Client: The target is shikimate kinase from Lactobacillaceae: MKAIIIGFMGSGKTTVSRLLAQKLGCRAFDLDEYIVENERRSVKQIFEEDGEDYFRKREHELLLEILKEDAVLATGGGTPLREDNRMAMKNAGVPVILLEASSKETFERLQGDDTRPLATGLDETSLGNLKNQRRQAYEECADYAIKTDEMTPLEITEKISELL

My starting nanobody is: QVQLQESGGGLVQAGSSLRLACAATGSLSSVVYMGWYRQAPGKQRGMVAIILLDGGTKYADSVKGRFTISRDNAKNTVYLQMNSLKPEDTATYYCHALFLVGDRGPGDIVHYWGQGTQVTVSS

Computed backbone of the complex, before any changes:
Amino acid sequence: MKAIIIGFMGSGKTTVSRLLAQKLGCRAFDLDEYIVENERRSVKQIFEEDGEDYFRKREHELLLEILKEDAVLATGGGTPLREDNRMAMKNAGVPVILLEASSKETFERLQGDDTRPLATGLDETSLGNLKNQRRQAYEECADYAIKTDEMTPLEITEKISELL
Amino acid sequence: QVQLQESGGGLVQAGSSLRLACAATGSLSSVVYMGWYRQAPGKQRGMVAIILLDGGTKYADSVKGRFTISRDNAKNTVYLQMNSLKPEDTATYYCHALFLVGDRGPGDIVHYWGQGTQVTVSS
Repeated sequence: MKAIIIGFMGSGKTTVSRLLAQKLGCRAFDLDEYIVENERRSVKQIFEEDGEDYFRKREHELLLEILKEDAVLATGGGTPLREDNRMAMKNAGVPVILLEASSKETFERLQGDDTRPLATGLDETSLGNLKNQRRQAYEECADYAIKTDEMTPLEITEKISELL
Repeated sequence: QVQLQESGGGLVQAGSSLRLACAATGSLSSVVYMGWYRQAPGKQRGMVAIILLDGGTKYADSVKGRFTISRDNAKNTVYLQMNSLKPEDTATYYCHALFLVGDRGPGDIVHYWGQGTQVTVSS
């Protein structure tokens, strides 16, 4: 493992992880994509069919597989919420980098290619509340935090490479 | 698996009060909000009240000032206090939870529903 990138949804984790992996000459993993590939089901289907406890069990198992790889990992926004996942990432012996975006930037990115509202009651305020609820888990897990507002993915990638 | 169990429905006279409860079991670590929806015969299911993680609330206009949503985090239970009930409030009331389960935008939203509890308000 070369680096682990964490953050709330819409923080740019996947884009930055792919750019960093390209710069380092290694594979990039997105944990949610890896779960979907192994389950042959969407995250939504897993939750609807087997529930969150099953999803979190699979998430942990597949996290442990990826942590053995010589790669860059982007986790899901919920991955740091479990203590066993936090401990596994902290024990990997590589930097854990938190990408932080404002609630405004987060909301705009989630609406990106889809102009429809996300859901009733899922707005900038409710996303901000969820992000705040998760903040302690992110801070406990991360070695470094980067505020990504006003930065390009390339600038973020360069800053991360300086920490390695 | 998340399970939502409603209780507290019944038949009451107009002007009466009822308190609905929704007990949630299973992991709630991805929950964004919980709330109540209702459906009268021949109508679409509509939002009644939502309670957010920080305790913020939203209400349908038709129930503002009469209904109050609250949450007991220790019991994972959401309540709907319904005062000054009207015949127009007659519906099946469903407990609802919205989960945000991934990082891929709208496709990562999961809705959980209870089985519903009947509220009937007579004149």

Where does it sit?

Consultant: Numbering each chain sequentially, it is modelled against helices and loops where the target's hydrophobic Met9, Phe47, Leu122 and Leu130 lie among polar residues such as Glu52 and Asn129. All structures here are predicted, and the binding outcomes are computed from them rather than measured.

Client: What happens to binding if the first step introduces Y33F?

Consultant: Predicted binding falls sharply. Tyr33 in CDR1 rests on target Thr120 and Gly121, hydrogen-bonding to the Thr120 backbone. Phenylalanine lacks the hydroxyl, and no reliable pose emerges, so that bond may matter in this particular design. The start remains the incumbent.

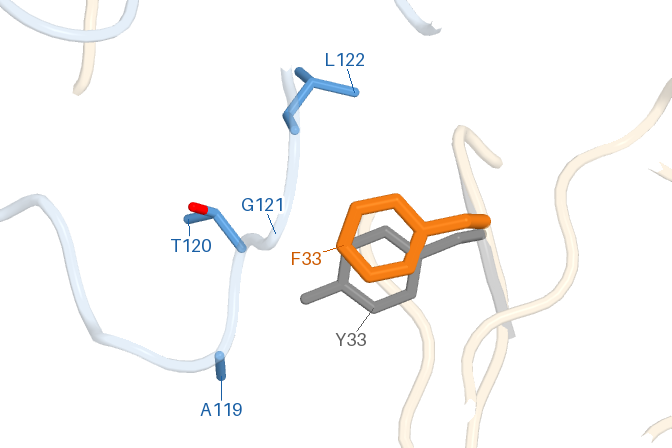
Y33F beside target Thr120 and Gly121, with the old side chain gray, the new one orange and target residues blue. These views use one predicted model apiece and draw its polar contacts as dashes; the text goes by what most predictions agree on, which may be fewer bonds.

Client: Would S29L+L100I bind less well than the incumbent?

Consultant: No, it is predicted to bind better, and both edits carry forward. In CDR1, Ser29 only grazes the target, whereas Leu29 lies against Glu52 and Leu81 and bonds to Glu52 through its backbone. In CDR3, Ile100 keeps target Met9 and trades Leu130 for Leu122. Binder Ile50 also meets target Gly121. Fuller packing may help, though neither edit is isolated.

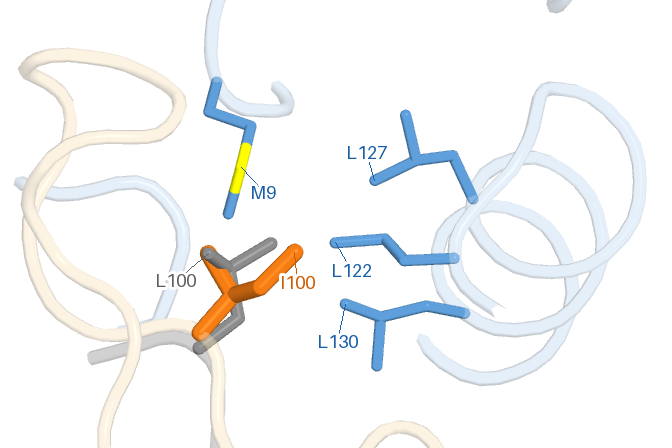
L100I among target Met9, Leu122, Leu127 and Leu130.

Client: Evaluate Y33F on this new incumbent.

Consultant: It probably matches the incumbent, which stays. Phe33 loses the bond to target Thr120 but keeps Gly121 and adds Leu122. The hydroxyl looks dispensable here, so an edit's effect can depend on the surrounding sequence.

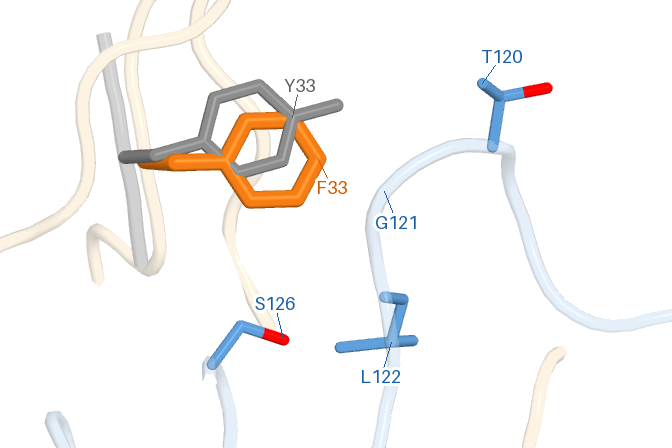
Y33F near target Thr120, Gly121, Leu122 and Ser126.

Client: Does L98I favour or disfavour binding?

Consultant: It strongly disfavours predicted binding. Leu98 in CDR3 only brushes target Ala119 and Leu122, yet the variant cannot be placed confidently. Such light contacts don't explain the loss.

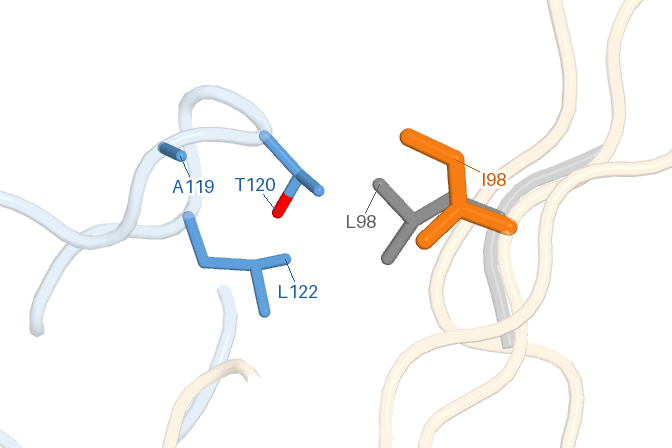
L98I beside target Ala119, Thr120 and Leu122.

Client: What happens with G26P+L29F?

Consultant: Expected binding drops steeply, with no dependable pose. Binder Gly26 skims target Asp53, while Leu29 fits against target Glu52 and Leu81. Proline might constrain CDR1, or the aromatic ring might fit poorly.

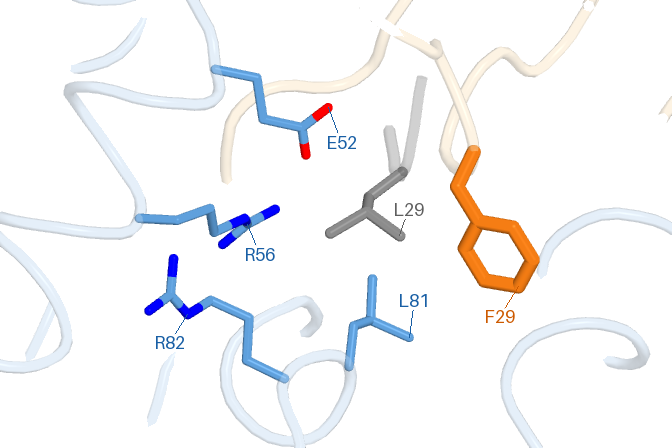
L29F laid onto the earlier design's pose, near target Glu52 and Leu81.

Client: Would S30G weaken binding?

Consultant: Yes, greatly, in the prediction. Binder Ser30 touches target Phe47 and hydrogen-bonds to Glu52 and Arg56. Glycine removes the hydroxyl and loosens the backbone, either of which could explain why no convincing pose remains.

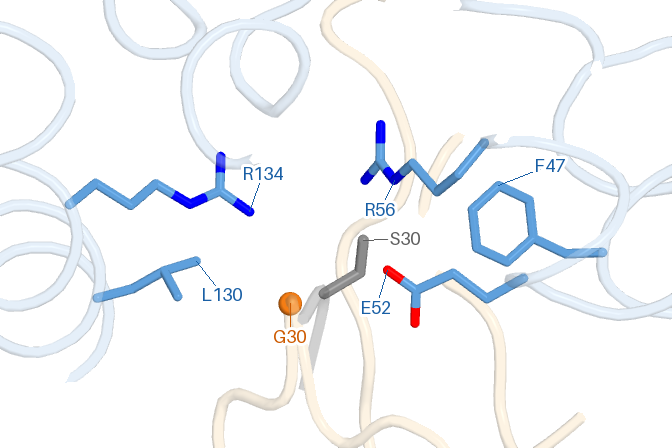
S30G near target Phe47, Glu52 and Arg56.

Client: How does L29R+L53F compare with the incumbent?

Consultant: It probably does far worse, and its placement is uncertain. Arginine puts a charge where binder Leu29 meets target Leu81, and phenylalanine enlarges CDR2's Leu53, which leans on target Leu130 and Gln133. Either could be responsible.

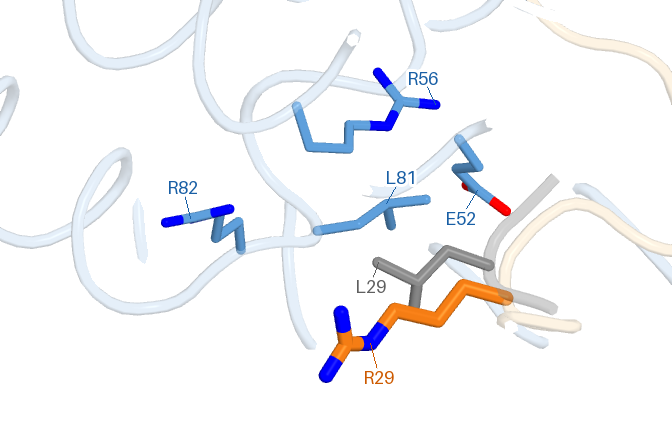
L29R beside target Glu52, Arg56, Leu81 and Arg82.

Client: Is L53F+F99V favourable for binding?

Consultant: It is predicted to be highly unfavourable, leaving no trustworthy pose. Alongside the same CDR2 edit, it shrinks CDR3's Phe99, which contacts target Phe47. Valine may be too short to reach, but the effects can't be separated.

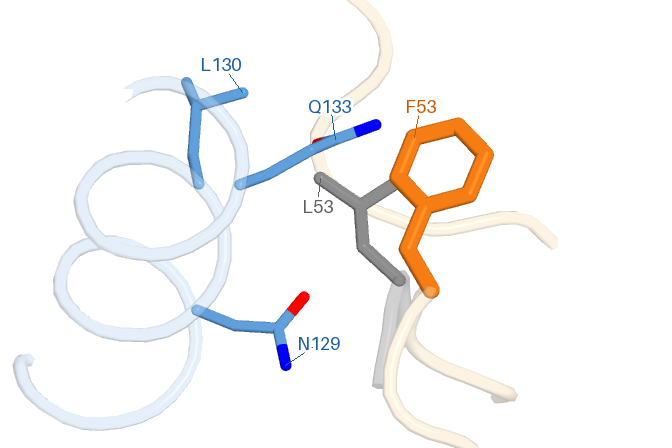
L53F beside target Asn129, Leu130 and Gln133.

Client: Suppose the next step is V32L+G102R. What happens?

Consultant: Computed binding decreases greatly. Binder Val32 sits against target Ser126, and Gly102 lies close to target Met9, Asp32 and Val43. Both edits add bulk, so crowding may be why the variant finds no clear pose.

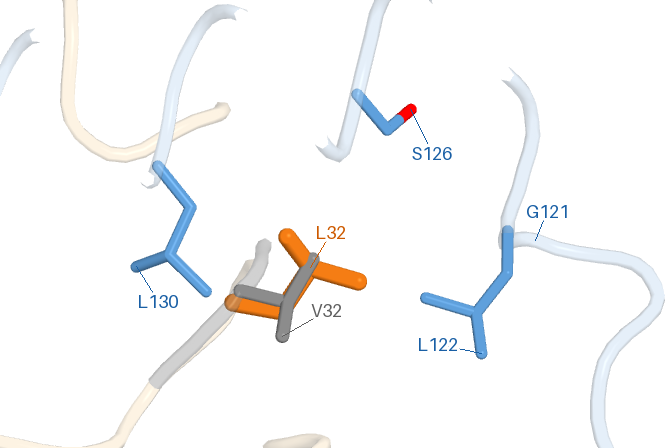
V32L among target Gly121, Leu122, Ser126 and Leu130.

Client: Would L29I+V101E bind less well?

Consultant: Yes, it is predicted to bind far less well, without a settled pose. Binder Val101 nestles against target Val43, Lys44 and Phe47. Burying glutamate there could be costly despite the lysine, and isoleucine's branching may also disturb binder position 29.

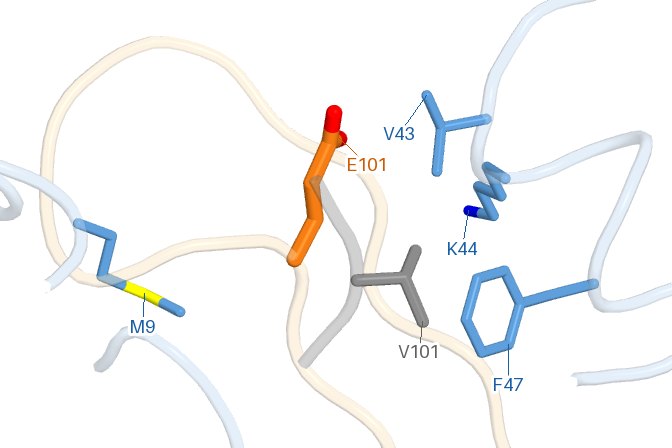
V101E laid onto the earlier design's pose, near target Val43, Lys44 and Phe47.

Client: Evaluate L53Y against the incumbent.

Consultant: It probably performs about the same, and isn't kept. Binder Tyr53 retains target Gln133, gives up Leu130 and gains a backbone hydrogen bond to Asn129. An aromatic ring seems tolerated here, without clear benefit.

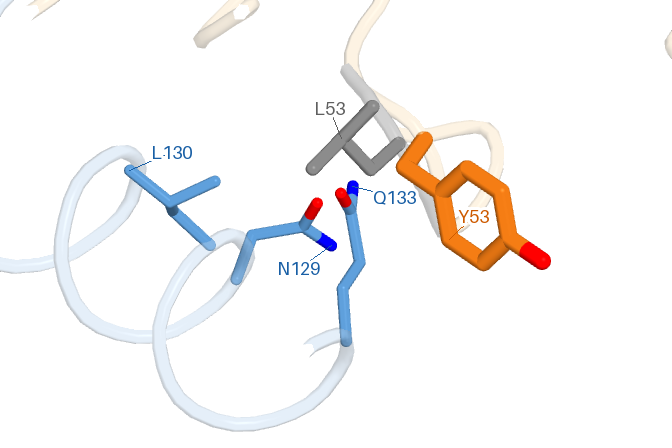
L53Y beside target Asn129, Leu130 and Gln133.

Client: Does D54E+G102Y help or hinder binding?

Consultant: It hinders predicted binding severely, and no reliable pose results. Asp54 in CDR2 hydrogen-bonds to target Asn129, which longer glutamate might overshoot. Tyrosine, like arginine earlier, may not fit where the binder has Gly102.

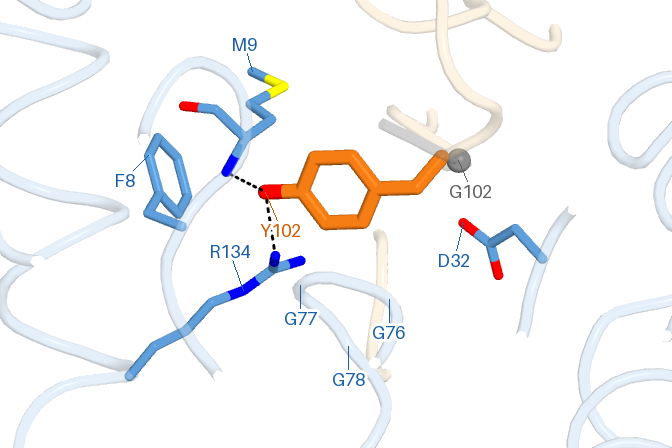
G102Y near target Met9, Asp32 and Gly76 to Gly78.

Client: What does I109D do to binding?

Consultant: Modelled binding decreases. Asp109 in CDR3 keeps the backbone bond to target Lys44 but loses isoleucine's packing against Leu118 and Leu122. A carboxylate presumably suits those leucines poorly, and new contacts from binder Gln1 and Leu98 don't compensate.

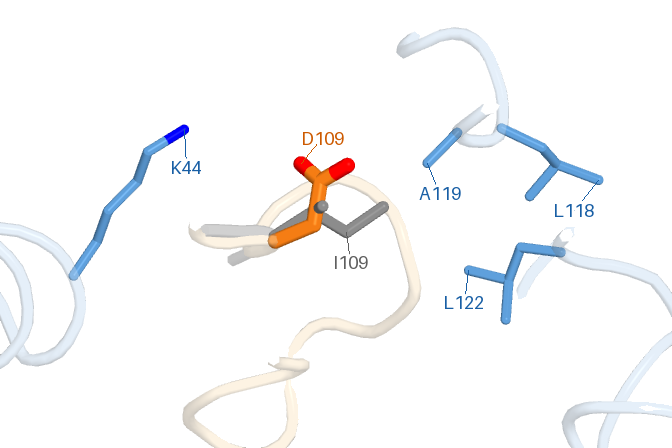
I109D near target Lys44, Leu118 and Leu122.

Client: Would V31A+F99L bind less well than the incumbent?

Consultant: No, better binding is predicted, and it becomes the incumbent. Binder Ala31 grazes target Leu130 as valine does, and Leu99 preserves the contact with target Phe47. Binder Ser27 switches its hydrogen bond from target Glu52 to Asp53, while Val32 and Tyr33 gain target Leu122 and Thr120, respectively. CDR1 may sit better, but neither edit alone earns the credit.

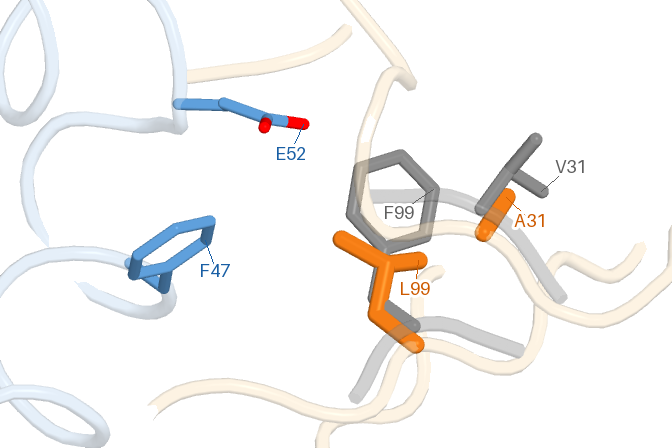
F99L and V31A with target Phe47 and Glu52.

Client: How does L29D+I50T measure up?

Consultant: It probably falls far short, with no credible pose. Aspartate replaces binder Leu29 beside target Glu52 and Leu81, plausibly trading packing for charge repulsion. Binder Ile50 hardly reaches target Gly121, but its edit could contribute too.

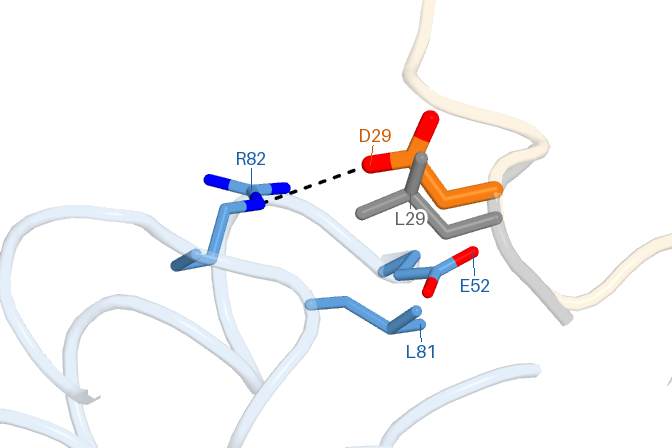
L29D beside target Glu52, Leu81 and Arg82.

Client: Does Y33L favour or disfavour binding?

Consultant: It favours predicted binding and carries forward. Binder Leu33 keeps target Gly121 but loses Thr120, hydrogen bond included. Binder Leu29 gains a backbone bond to target Arg134 and Leu98 settles onto target Ala119, while binder Val32, Val101 and Val110 shed some contacts. The smaller side chain may let the loops resettle, though its own contacts don't explain the gain.

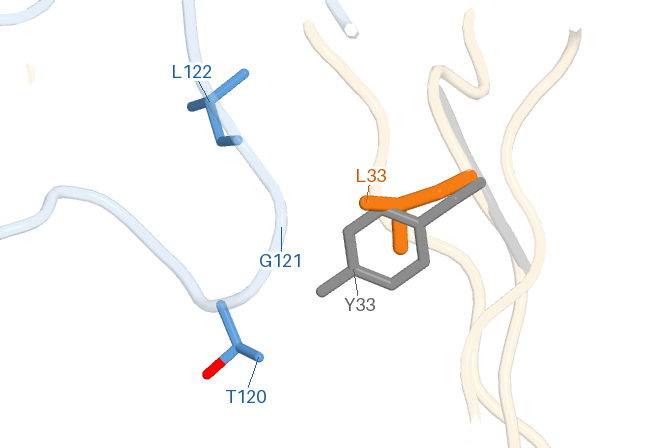
Y33L beside target Thr120, Gly121 and Leu122.

Client: What happens on introducing D108S+Y112D?

Consultant: Predicted binding falls a long way. Binder Tyr112 lies against target Phe47 and hydrogen-bonds to the backbones of Phe47 and Glu52, whereas binder Asp108 merely brushes target Leu110. Neither replacement holds a steady contact. Losing tyrosine seems the likelier cause, though it isn't isolated.

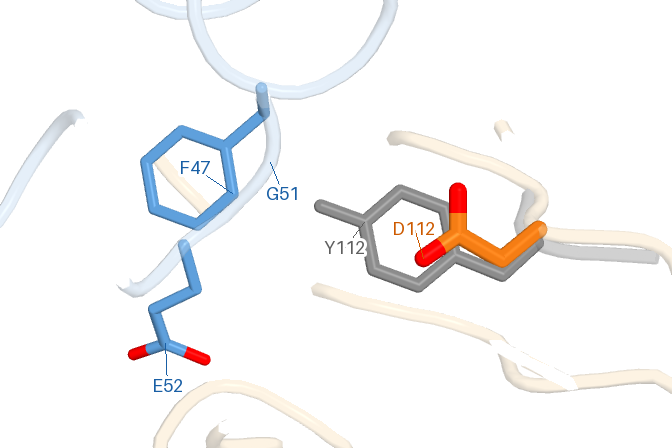
Y112D near target Phe47, Gly51 and Glu52.

Client: Would L99Y+D103E bind less well?

Consultant: Yes, far less well by prediction, with no secure pose. Binder Asp103 touches target Met9, bonds to the Gly10 backbone and forms a salt bridge with Arg109. Glutamate keeps the charge but may misplace it, and tyrosine may fit worse than binder Leu99 against target Phe47.

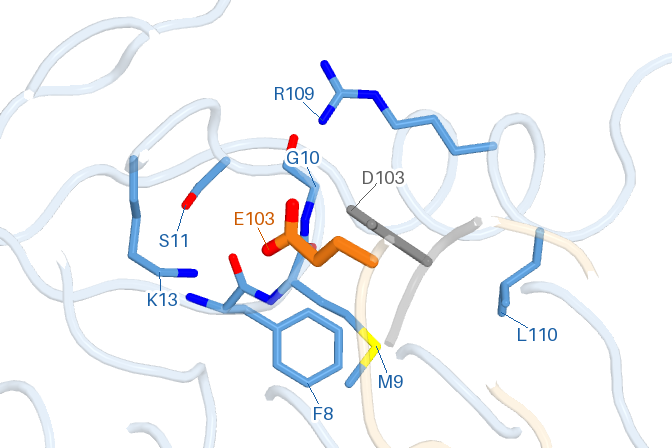
D103E laid onto the earlier design's pose, near target Met9, Gly10 and Arg109.

Client: Which design is best overall?

Consultant: The one carrying S29L+V31A+Y33L+F99L+L100I, predicted to bind far better than the start, with a confidently modelled interface.

Its sequence is: QVQLQESGGGLVQAGSSLRLACAATGSLLSAVLMGWYRQAPGKQRGMVAIILLDGGTKYADSVKGRFTISRDNAKNTVYLQMNSLKPEDTATYYCHALLIVGDRGPGDIVHYWGQGTQVTVSS

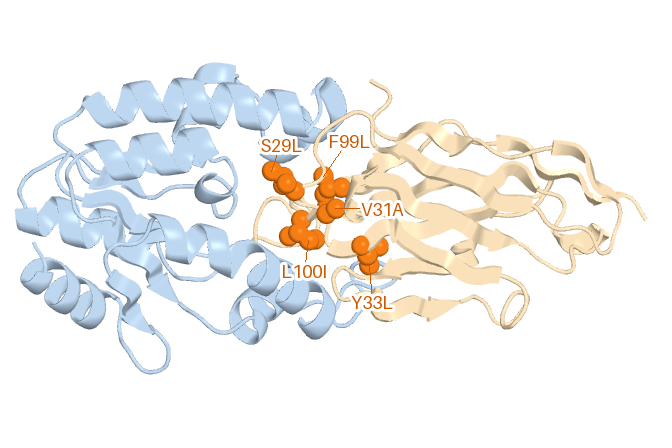
The whole final complex, with the target pale blue, the binder pale orange and side chains that differ from the start as orange spheres.

Client: What does this target want from a binder?

Consultant: The predictions favour medium-sized aliphatic side chains on its hydrophobic patches: binder Leu29 on target Leu81, Leu99 and Val101 on target Phe47, and Leu98, Ile100 and Ile109 around target Leu122. Leucine is also preferred to tyrosine at binder position 33, while position 53 accepts either.

They also favour keeping the binder's polar anchors: Ser30 for target Glu52 and Arg56 and, on the weaker evidence of paired edits, Asp54 for Asn129, Asp103 for Arg109 and Tyr112 for the backbone at Phe47 and Glu52. They argue against isoleucine at binder position 98, aspartate at 109 and, more tentatively, charge at 29 or 101 and bulk at Gly102.